User: The target is a tetratricopeptide repeat protein.

Target sequence: MPANEREGTLKSLAGEAEQLAEQHSDEADVLVWQGIILASYARERGGLGALGTAGDARDALEKAIEIDPQGLNGSAYVTLGALYDRAPGRPLGFGNSDTAERMFQRALEIRPDGIDVNYYYAAFLKEEGNKQAAREHALRAVNGTARDNRQASDEALRRDAEALHNQL

Starting binder: MSKKVEAEVEIVKLLVLKGGDNFPDLVELGFSSIAAMPKEEREEVIKELEKKLKGYPQFEKEKKFAEKQ

Modelled complex:
């Protein structure tokens, strides 16, 4: 699928998820979905618009975990970790390595052997220069437990974790 | 139907109908959140989704998996 079609579809999904979140403002799961869709959209669009979209994703996810600290079985914390890791730091954006660390640690408390959790945390640790810990978490992702009925996405992440582990 | 069940039905419908084959990881994630729900709520969500998604191969596959949980 061409990148501009992917972006347009994600923009449309984000708009509809926003409408649902307005209708279901007390439902944590809807807010987590809004945040995940917005984070995916931010990744696809790029540029300065991506930073604004990433901030909106952060806001939805943070509101969601206030309502339900499980954060959709940890998915909110993985996504927040990635957002704080990848966004530029001040003054350009909201990126913050300490916050990213805390989000990934919360996700690990919920799903310590999750492929997604360990892969994204390993990538974060590599960027922070903590090569030994990155290697450990990359290996944990390689050996990790796929989420129920997640063959395509979690097996793709397992392959990414294998590649990351080989680099470390 | 509770607000939680209604909201979950609407989000998963959105992911399947609009995202579909272009974003399979989002669709899978949506069904995995259903599988994590208490059994009674999970069954109600699947019953409501079936009204629009019956016969969609991806829905039928995910329905069987979610019902086992």
């Amino acid at each position: 699928m061409p990148a501009n079609e992917r972006e347009g579809t994600l923009k449309s999904l984000a708009g509809e998820a926003e409408q649902l979140a307005e209708q279901h403002s007390d439902e944590a799961d809807v807010l987590v979905w809004q945040g995940i869709i917005l984070a995916s959209y931010a990744r696809e669009r790029g540029g300065l618009g991506a930073l604004g979209t990433a901030g909106d994703a952060r806001d939805a996810l943070e509101k969601a975990i206030e309502i339900d600290p499980q954060g959709l079985n940890g998915s909110a914390y993985v996504t927040l970790g990635a957002l704080y890791d990848r966004a530029p730091g001040r003054p350009l954006g909201f990126g913050n390595s300490d916050t990213a660390e805390r989000m990934f640690q919360r996700a690990l408390e919920i799903r310590p052997d999750g492929i997604d959790v360990n892969y994204y945390y390993a990538a974060f640790l590599k960027e922070e220069g903590n090569k030994q810990a990155a290697r450990e978490h990359a290996l944990r992702a390689v050996n990790g437990t796929a989420r129920d009925n997640r063959q395509a996405s979690d097996e793709a992440l397992r392959r990414d974790a294998e590649a990351l582990h080989n680099q470390l | 139907m509770s607000k939680k069940v209604e909201a979950e039905v609407e989000i998963v419908k959105l992911l399947v109908l609009k995202g579909g084959d272009n974003f399979p990881d989002l669709v899978e994630l949506g069904f995995s959140s259903i599988a994590a729900m208490p059994k009674e709520e999970r069954e109600e969500v699947i019953k409501e989704l079936e009204k629009k998604l019956k016969g969609y191969p991806q829905f039928e596959k995910e329905k069987k998996f979610a019902e086992k949980q």

Reply: All structures and binding changes here come from a model's prediction of each variant's interface, not from measurement.

User: The first trial is L15M/F23E. Binder Leu15 rests on target Trp33, and binder Phe23, in a loop, lies against target Arg6, Thr9 and Leu10. Does the variant bind better or worse?

Reply: Worse; predicted binding drops. The model cannot place this binder reliably, so its new contacts are unknown. A charged glutamate may suit the surface around target Leu10 poorly, though either mutation could be responsible. The starting design remains the template.

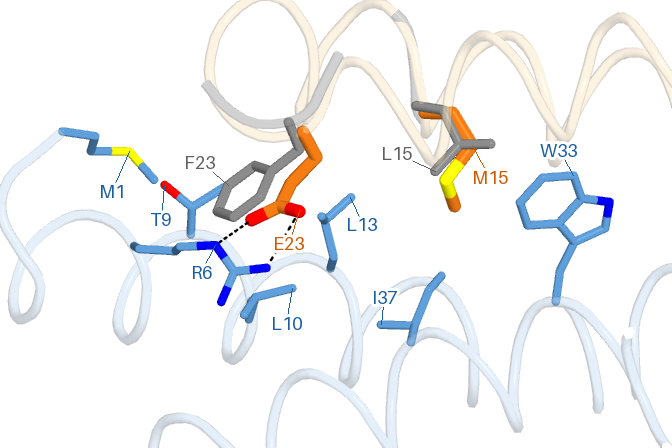
L15M/F23E near target Arg6, Thr9, Leu10 and Trp33, with old side chains gray, new ones orange and target residues blue. Each close-up shows one of several predicted models, with close polar atoms joined by dashes; a bond that most other predictions lack is treated as absent in the text.

User: Would E8T/S32D give me a better binder? In helix 1, binder Glu8 sits near the similarly charged target Asp29; in helix 2, binder Ser32 touches target Arg150.

Reply: Yes, a better binder is predicted, and it becomes the template. Binder Asp32 forms a salt bridge with target Arg150. Target Trp33 loses binder Leu15 but gains packing from binder Thr8 and Ser33, the latter also hydrogen bonding. Relieving repulsion and pairing opposite charges may both help.

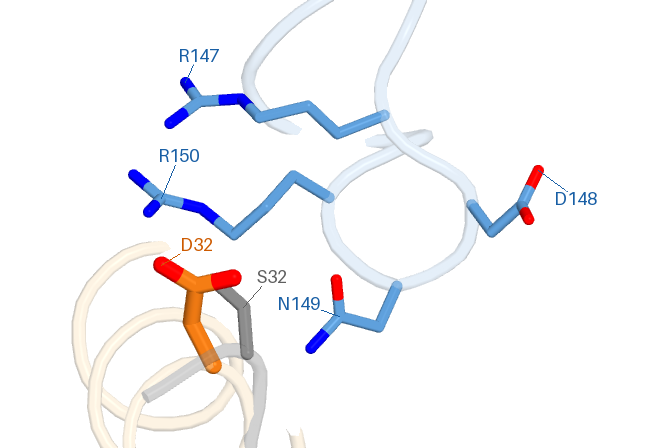
S32D beside target Arg147, Asn149 and Arg150.

User: Binder Glu28 touches target Arg150 and hydrogen bonds to target Ala152 and Ser153, while binder Asp32 pairs with that arginine. Is E28D/D32S a gain, loss or wash?

Reply: A predicted loss. The shorter Asp28 keeps a hydrogen bond to target Ser153 but no longer bonds to that loop's backbone, and Ser32 only grazes the arginine. Lost reach and lost charge are both plausible causes.

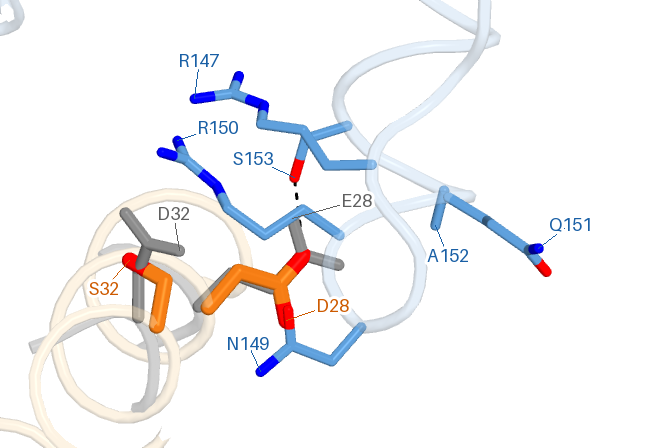
E28D/D32S beside target Arg150, Ala152 and Ser153.

User: Does D32S/A35Y weaken or strengthen the grip? It replaces the binder's salt-bridging Asp32 and its Ala35, which just brushes target Asn149.

Reply: It weakens the modelled grip. Ser32 touches target Arg150 without a salt bridge, and Tyr35 hardly engages the target despite its size. Binder Thr8 and Ser33 also lose interactions with target Trp33. The tyrosine seems to offer nothing to offset the missing charge.

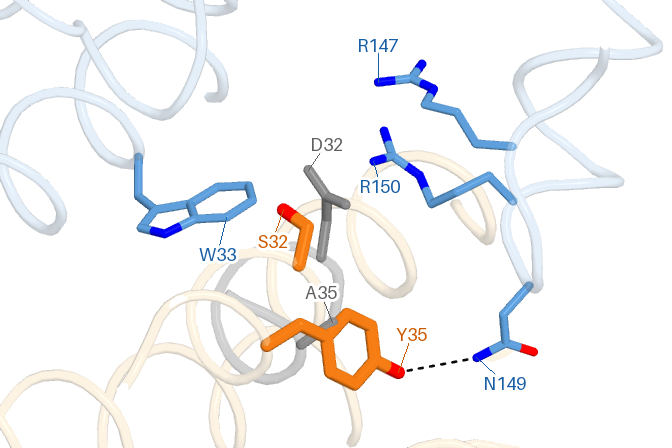
D32S/A35Y near target Trp33, Asn149 and Arg150.

User: Is G19A/F23I worth synthesizing for tighter binding? Binder Gly19 has no lasting contact, and binder Phe23 now touches target Met1, Arg6, Thr9 and Leu10.

Reply: Yes, likely worth it: predicted binding improves, making this the template. Ile23 keeps target Thr9 and Leu10, and Ala19 skims target Thr9 and Leu13. Binder Asn22 gains a hydrogen bond to target Thr9, while binder Leu15 and Asp25 meet target Trp33 and Ala152, respectively. Alanine may steady helix 1, and isoleucine may let its neighbors settle closer.

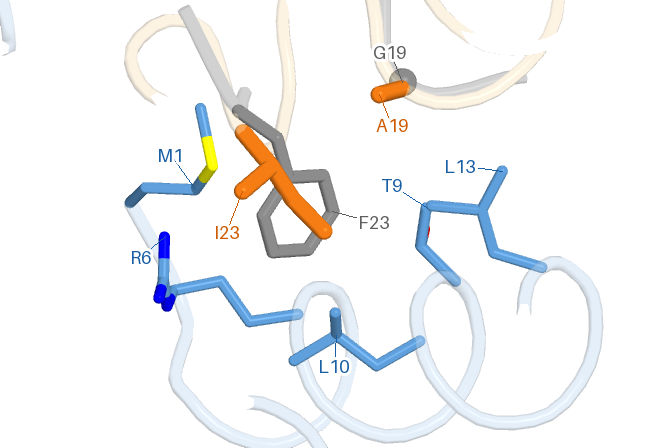
G19A/F23I near target Thr9, Leu10 and Leu13.

User: Is binding lost with I23V/E62R? Binder Ile23 sits on target Thr9 and Leu10, and binder Glu62, in helix 4, forms a salt bridge with target Arg150.

Reply: Yes, predicted binding declines sharply. Val23 keeps those partners and adds target Arg6, but Arg62 finds no stable contact. Reversing a charge beside the target's arginine is the likelier cause, although the trial does not isolate it.

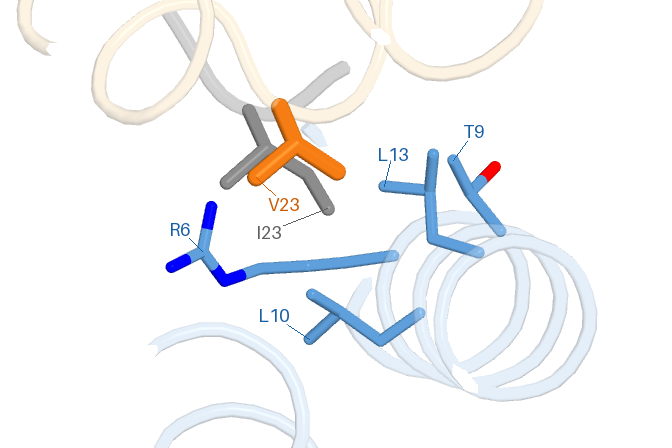
I23V beside target Arg6, Thr9 and Leu10.

User: Does D21V/L29Y bind better or worse than the template? Binder Asp21 has no regular target partner, and binder Leu29 leans on target Trp33.

Reply: Much worse, by the prediction. Val21 still has no partner, Tyr29 still meets the tryptophan, and binder Leu14 gains target Ala17. These contacts do not explain the drop.

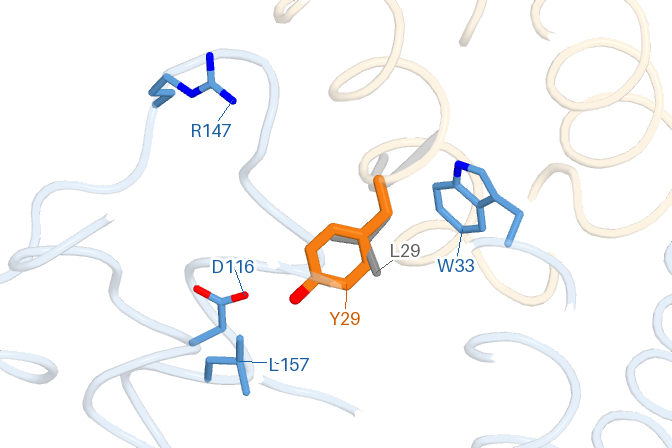
L29Y near target Trp33, Asp116, Arg147 and Leu157.

User: Would L29Y/E62N give me a better binder? It changes the same leucine on target Trp33, plus the glutamate paired with target Arg150.

Reply: No, a far worse one is expected. Tyr29 touches both those target residues, but Asn62 loses the salt bridge and only grazes target Asn149. Binder Pro24 and Asp25 also leave target Ala152. Both tyrosine variants fare badly, hinting that leucine fits better, though each carries another mutation.

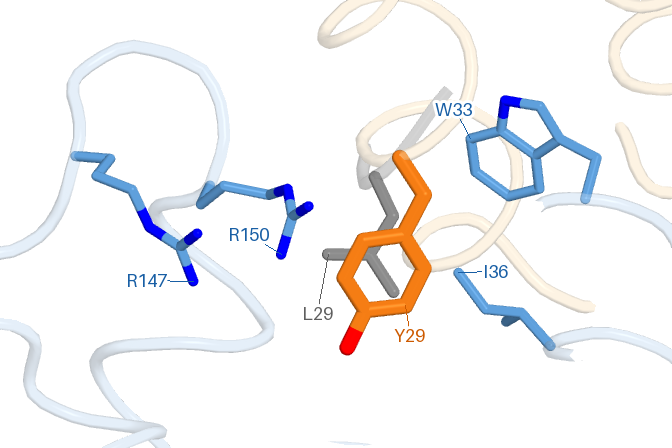
L29Y near target Trp33, Ile36 and Arg150.

User: A quick check on G20D, at a helix 1 glycine with no persistent target contact: gain, loss or wash?

Reply: A large computed loss. Asp20 makes no lasting contact either, yet binder Asp25 leaves target Ala152, and binder Glu28 loses a hydrogen bond to the backbone of target Gln151. The effect looks indirect: glycine may permit a local shape that positions helix 2.

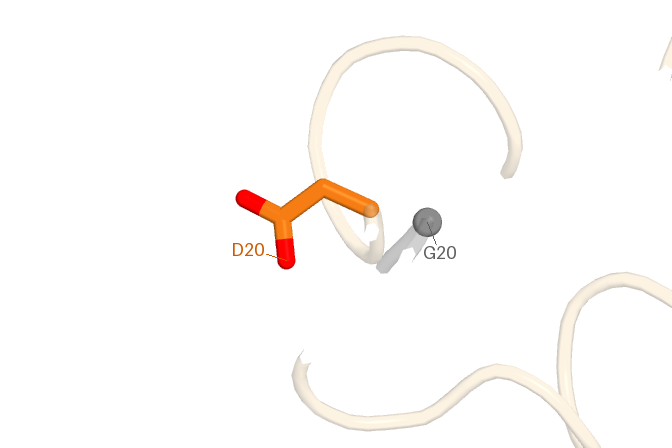
G20D, with no target residue near enough to draw.

User: Does I11W/D25L strengthen or weaken the grip? Binder Ile11 lies against target Leu20 and Trp33, and binder Asp25 against target Ala152.

Reply: It greatly weakens the predicted grip. Trp11 keeps the old partners and adds target Ala17, Val30, Gln34 and Ile37, while Leu25 shifts to target Ser153. However, binder Leu15 loses target Trp33, and binder Pro24 loses target Ala152. The bulky ring may touch more surface while displacing its neighbors, or the aspartate may be missed.

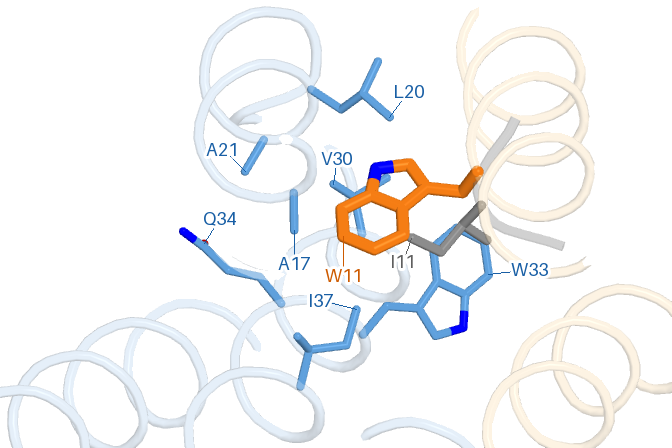
I11W among target Ala17, Leu20, Val30, Trp33 and Ile37.

User: Is I11P/L14K worth making for tighter binding? Besides that same isoleucine, it replaces binder Leu14, which contacts target Leu13 and Glu16.

Reply: No, it is predicted to bind far worse, and no dependable bound arrangement emerges. Proline probably disrupts helix 1, and lysine may put a charge against a partly hydrophobic surface.

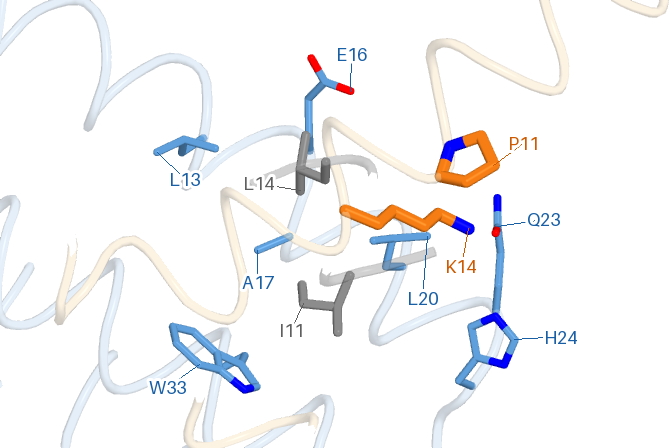
I11P/L14K laid onto the template's pose, near target Leu13, Glu16, Leu20 and Trp33.

User: Binder Asn22 touches target Met1 and hydrogen bonds to target Thr9; binder Asp32 now pairs with target Arg147 and Arg150. Is binding lost with N22L/D32S?

Reply: Yes, modelled binding falls steeply. Leu22 still touches target Met1, and Ser32 target Arg150, but the hydrogen bond and salt bridges vanish. Every variant restoring Ser32 fares worse, which suggests the acid matters, although it never changes alone.

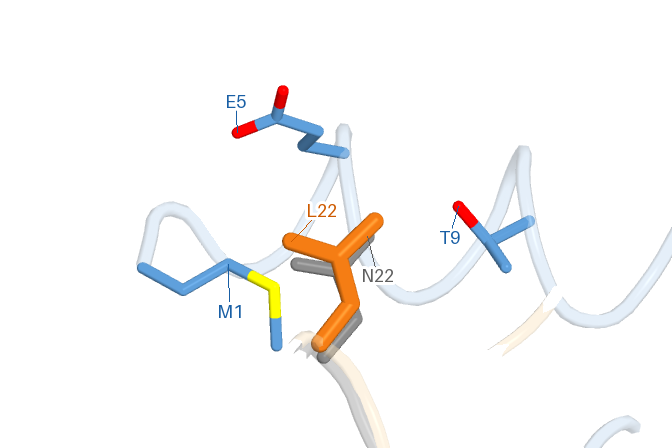
N22L beside target Met1, Glu5 and Thr9.

User: Binder Leu26, in helix 2, only lightly touches target Leu10, Leu13, Trp33, Ile36 and Ser40. Does L26Y bind better or worse?

Reply: Worse; computed binding drops. Tyr26 settles against those hydrophobic residues and hydrogen bonds to the serine, but binder Asp25 and Glu28 lose contacts along target Gln151 to Ser153. Filling this space may push helix 2 away from that loop.

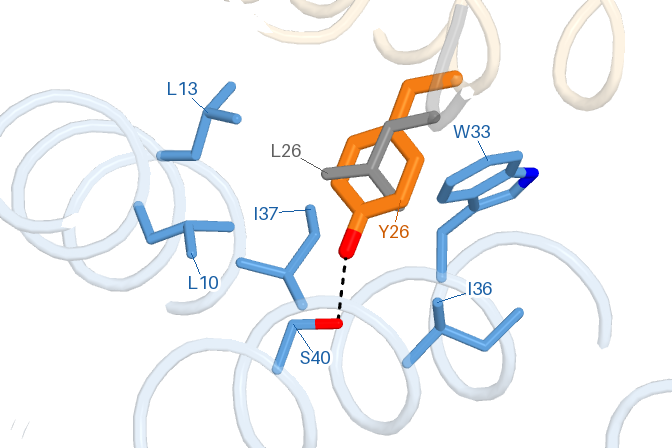
L26Y among target Leu10, Leu13, Trp33, Ile36 and Ser40.

User: Would ordering L15M/D21S get me a better binder? Binder Leu15 contacts target Trp33, while binder Asp21 has no consistent partner.

Reply: No, the prediction is a much worse binder. Met15 reaches target Trp33 and Ile37, Ser21 stays unengaged, and binder Asp32 adds a hydrogen bond to target Asn149. Yet binder Asn22 loses its bond to target Thr9, and binder Pro24 and Asp25 leave target Ala152. Either mutation might shift the turn between helices 1 and 2.

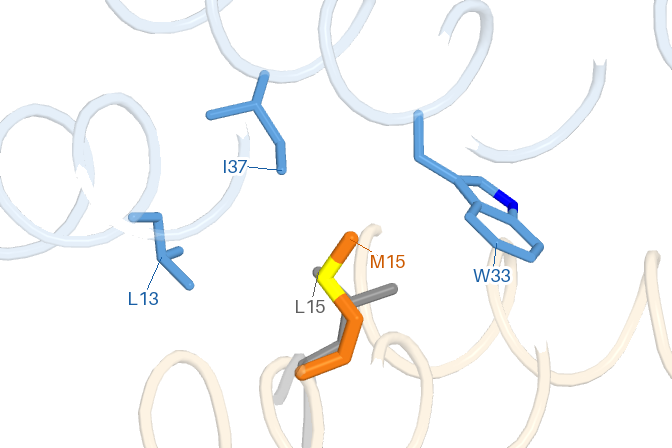
L15M beside target Leu13, Trp33 and Ile37.

User: Gain, loss or wash for I11L/K18T? Binder Ile11 meets target Leu20 and Trp33; binder Lys18 lies along target Leu13 and forms a salt bridge with target Glu16.

Reply: A large predicted loss. Leu11 keeps the same partners, and Thr18 retains target Leu13 but trades the salt bridge for a hydrogen bond. Losing lysine's charge is a plausible cause, though leucine's different branching could contribute.

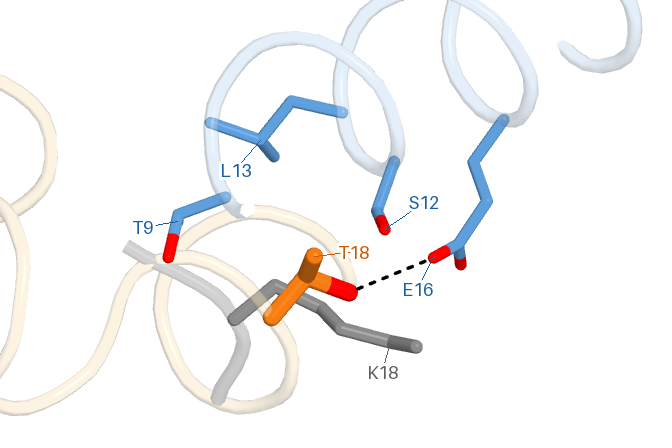
K18T near target Ser12, Leu13 and Glu16.

User: Does P24V/S33W weaken or strengthen the grip? Binder Pro24 touches target Ala152, and binder Ser33 hydrogen bonds to target Trp33.

Reply: It weakens it severely in the model. The new tryptophan contacts target Trp33 and Leu72 and hydrogen bonds to target Asp29. Val24 disengages, however, and binder Glu28 loses backbone bonds to target Gln151 and Ala152. Proline may shape the start of helix 2, or tryptophan may be too bulky.

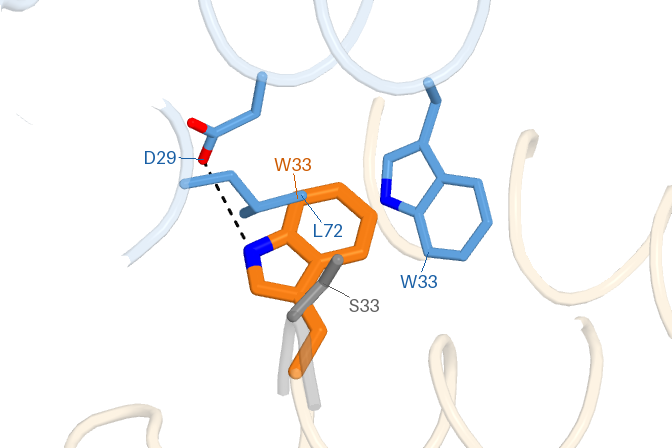
S33W beside target Asp29, Trp33 and Leu72.

User: Is S33Q worth synthesizing for tighter binding? It changes only that serine bonded to target Trp33.

Reply: Yes, likely worth it; binding is predicted to improve, and this becomes the template. Binder Gln33 keeps the hydrogen bond, adds another to target Asp29 and touches target Leu72. Its longer, flexible side chain apparently links partners that serine cannot span.

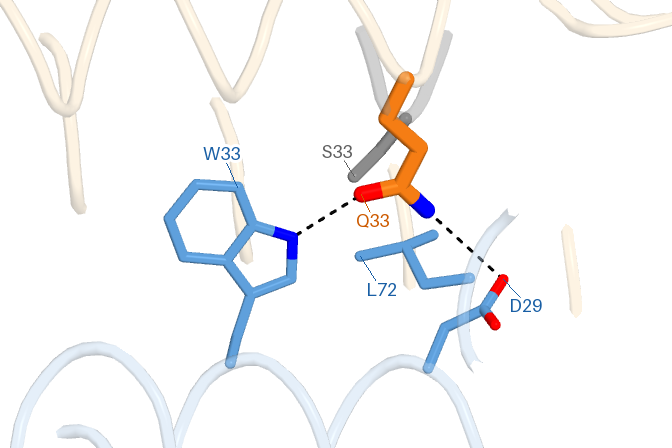
S33Q beside target Asp29, Trp33 and Leu72.

User: Is binding lost with K4M/E10Y? Binder Lys4 forms a salt bridge with target Asp29, and binder Glu10 rests on target Leu20.

Reply: Yes, expected binding declines greatly. Met4 touches target Glu27 and Asp29 without pairing charges, while Tyr10 keeps target Leu20 and hydrogen bonds to target Glu16. Packing also shifts along helix 1. The new contacts may not repay removing a positive charge from beside an acidic patch.

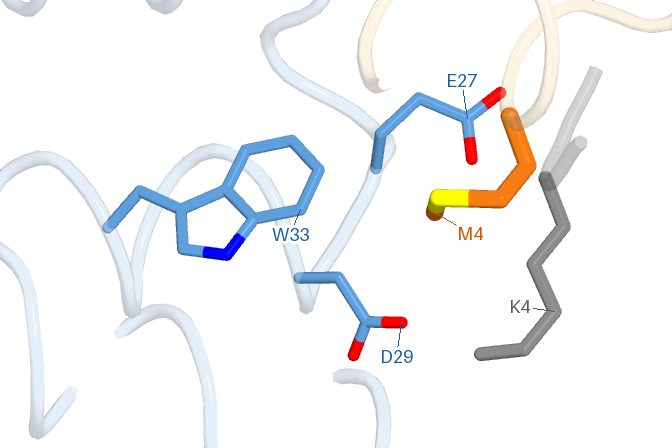
K4M near target Glu27, Asp29 and Trp33.

User: Which design is best overall?

Reply: The template carrying E8T/G19A/F23I/S32D/S33Q. It is predicted to bind far better than the start, and the model is confident in its interface.

Final binder: MSKKVEATVEIVKLLVLKAGDNIPDLVELGFDQIAAMPKEEREEVIKELEKKLKGYPQFEKEKKFAEKQ

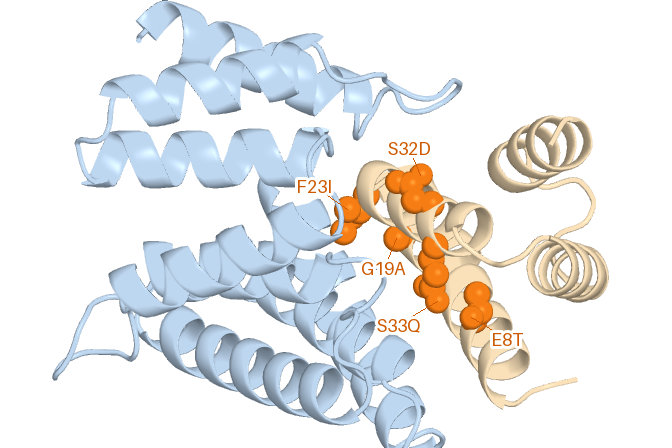
The whole final complex, with the target pale blue, the binder pale orange and side chains that differ from the start as orange spheres.

User: What does this target want from a binder?

Reply: The predictions favor a hydrophobic center of moderately sized side chains: binder Ile11, Leu15 and Leu29 around target Trp33, binder Leu14 on target Leu13, and binder Ile23 on target Thr9 and Leu10.

Around it, they favor complementary charges. Binder Lys3, Lys4 and Lys18 pair with target Asp26, Asp29 and Glu16, respectively. Binder Asp32 and Glu62 pair with target Arg150, the aspartate also reaching target Arg147. Polar side chains of suitable length supply hydrogen bonds: binder Asn22 to target Thr9, binder Glu28 to target Ala152 and Ser153, and binder Gln33 to target Asp29 and Trp33.

The predictions also favor keeping binder Gly20 over aspartate. They argue against removing salt bridges, putting proline or charge into the hydrophobic center, and placing large aromatics at binder positions 11, 26, 29 or 33, though of these only L26Y is tested alone. Extra local contact often comes with a looser modelled hold on the target loop around Ala152, so a mutation is best judged across the whole interface.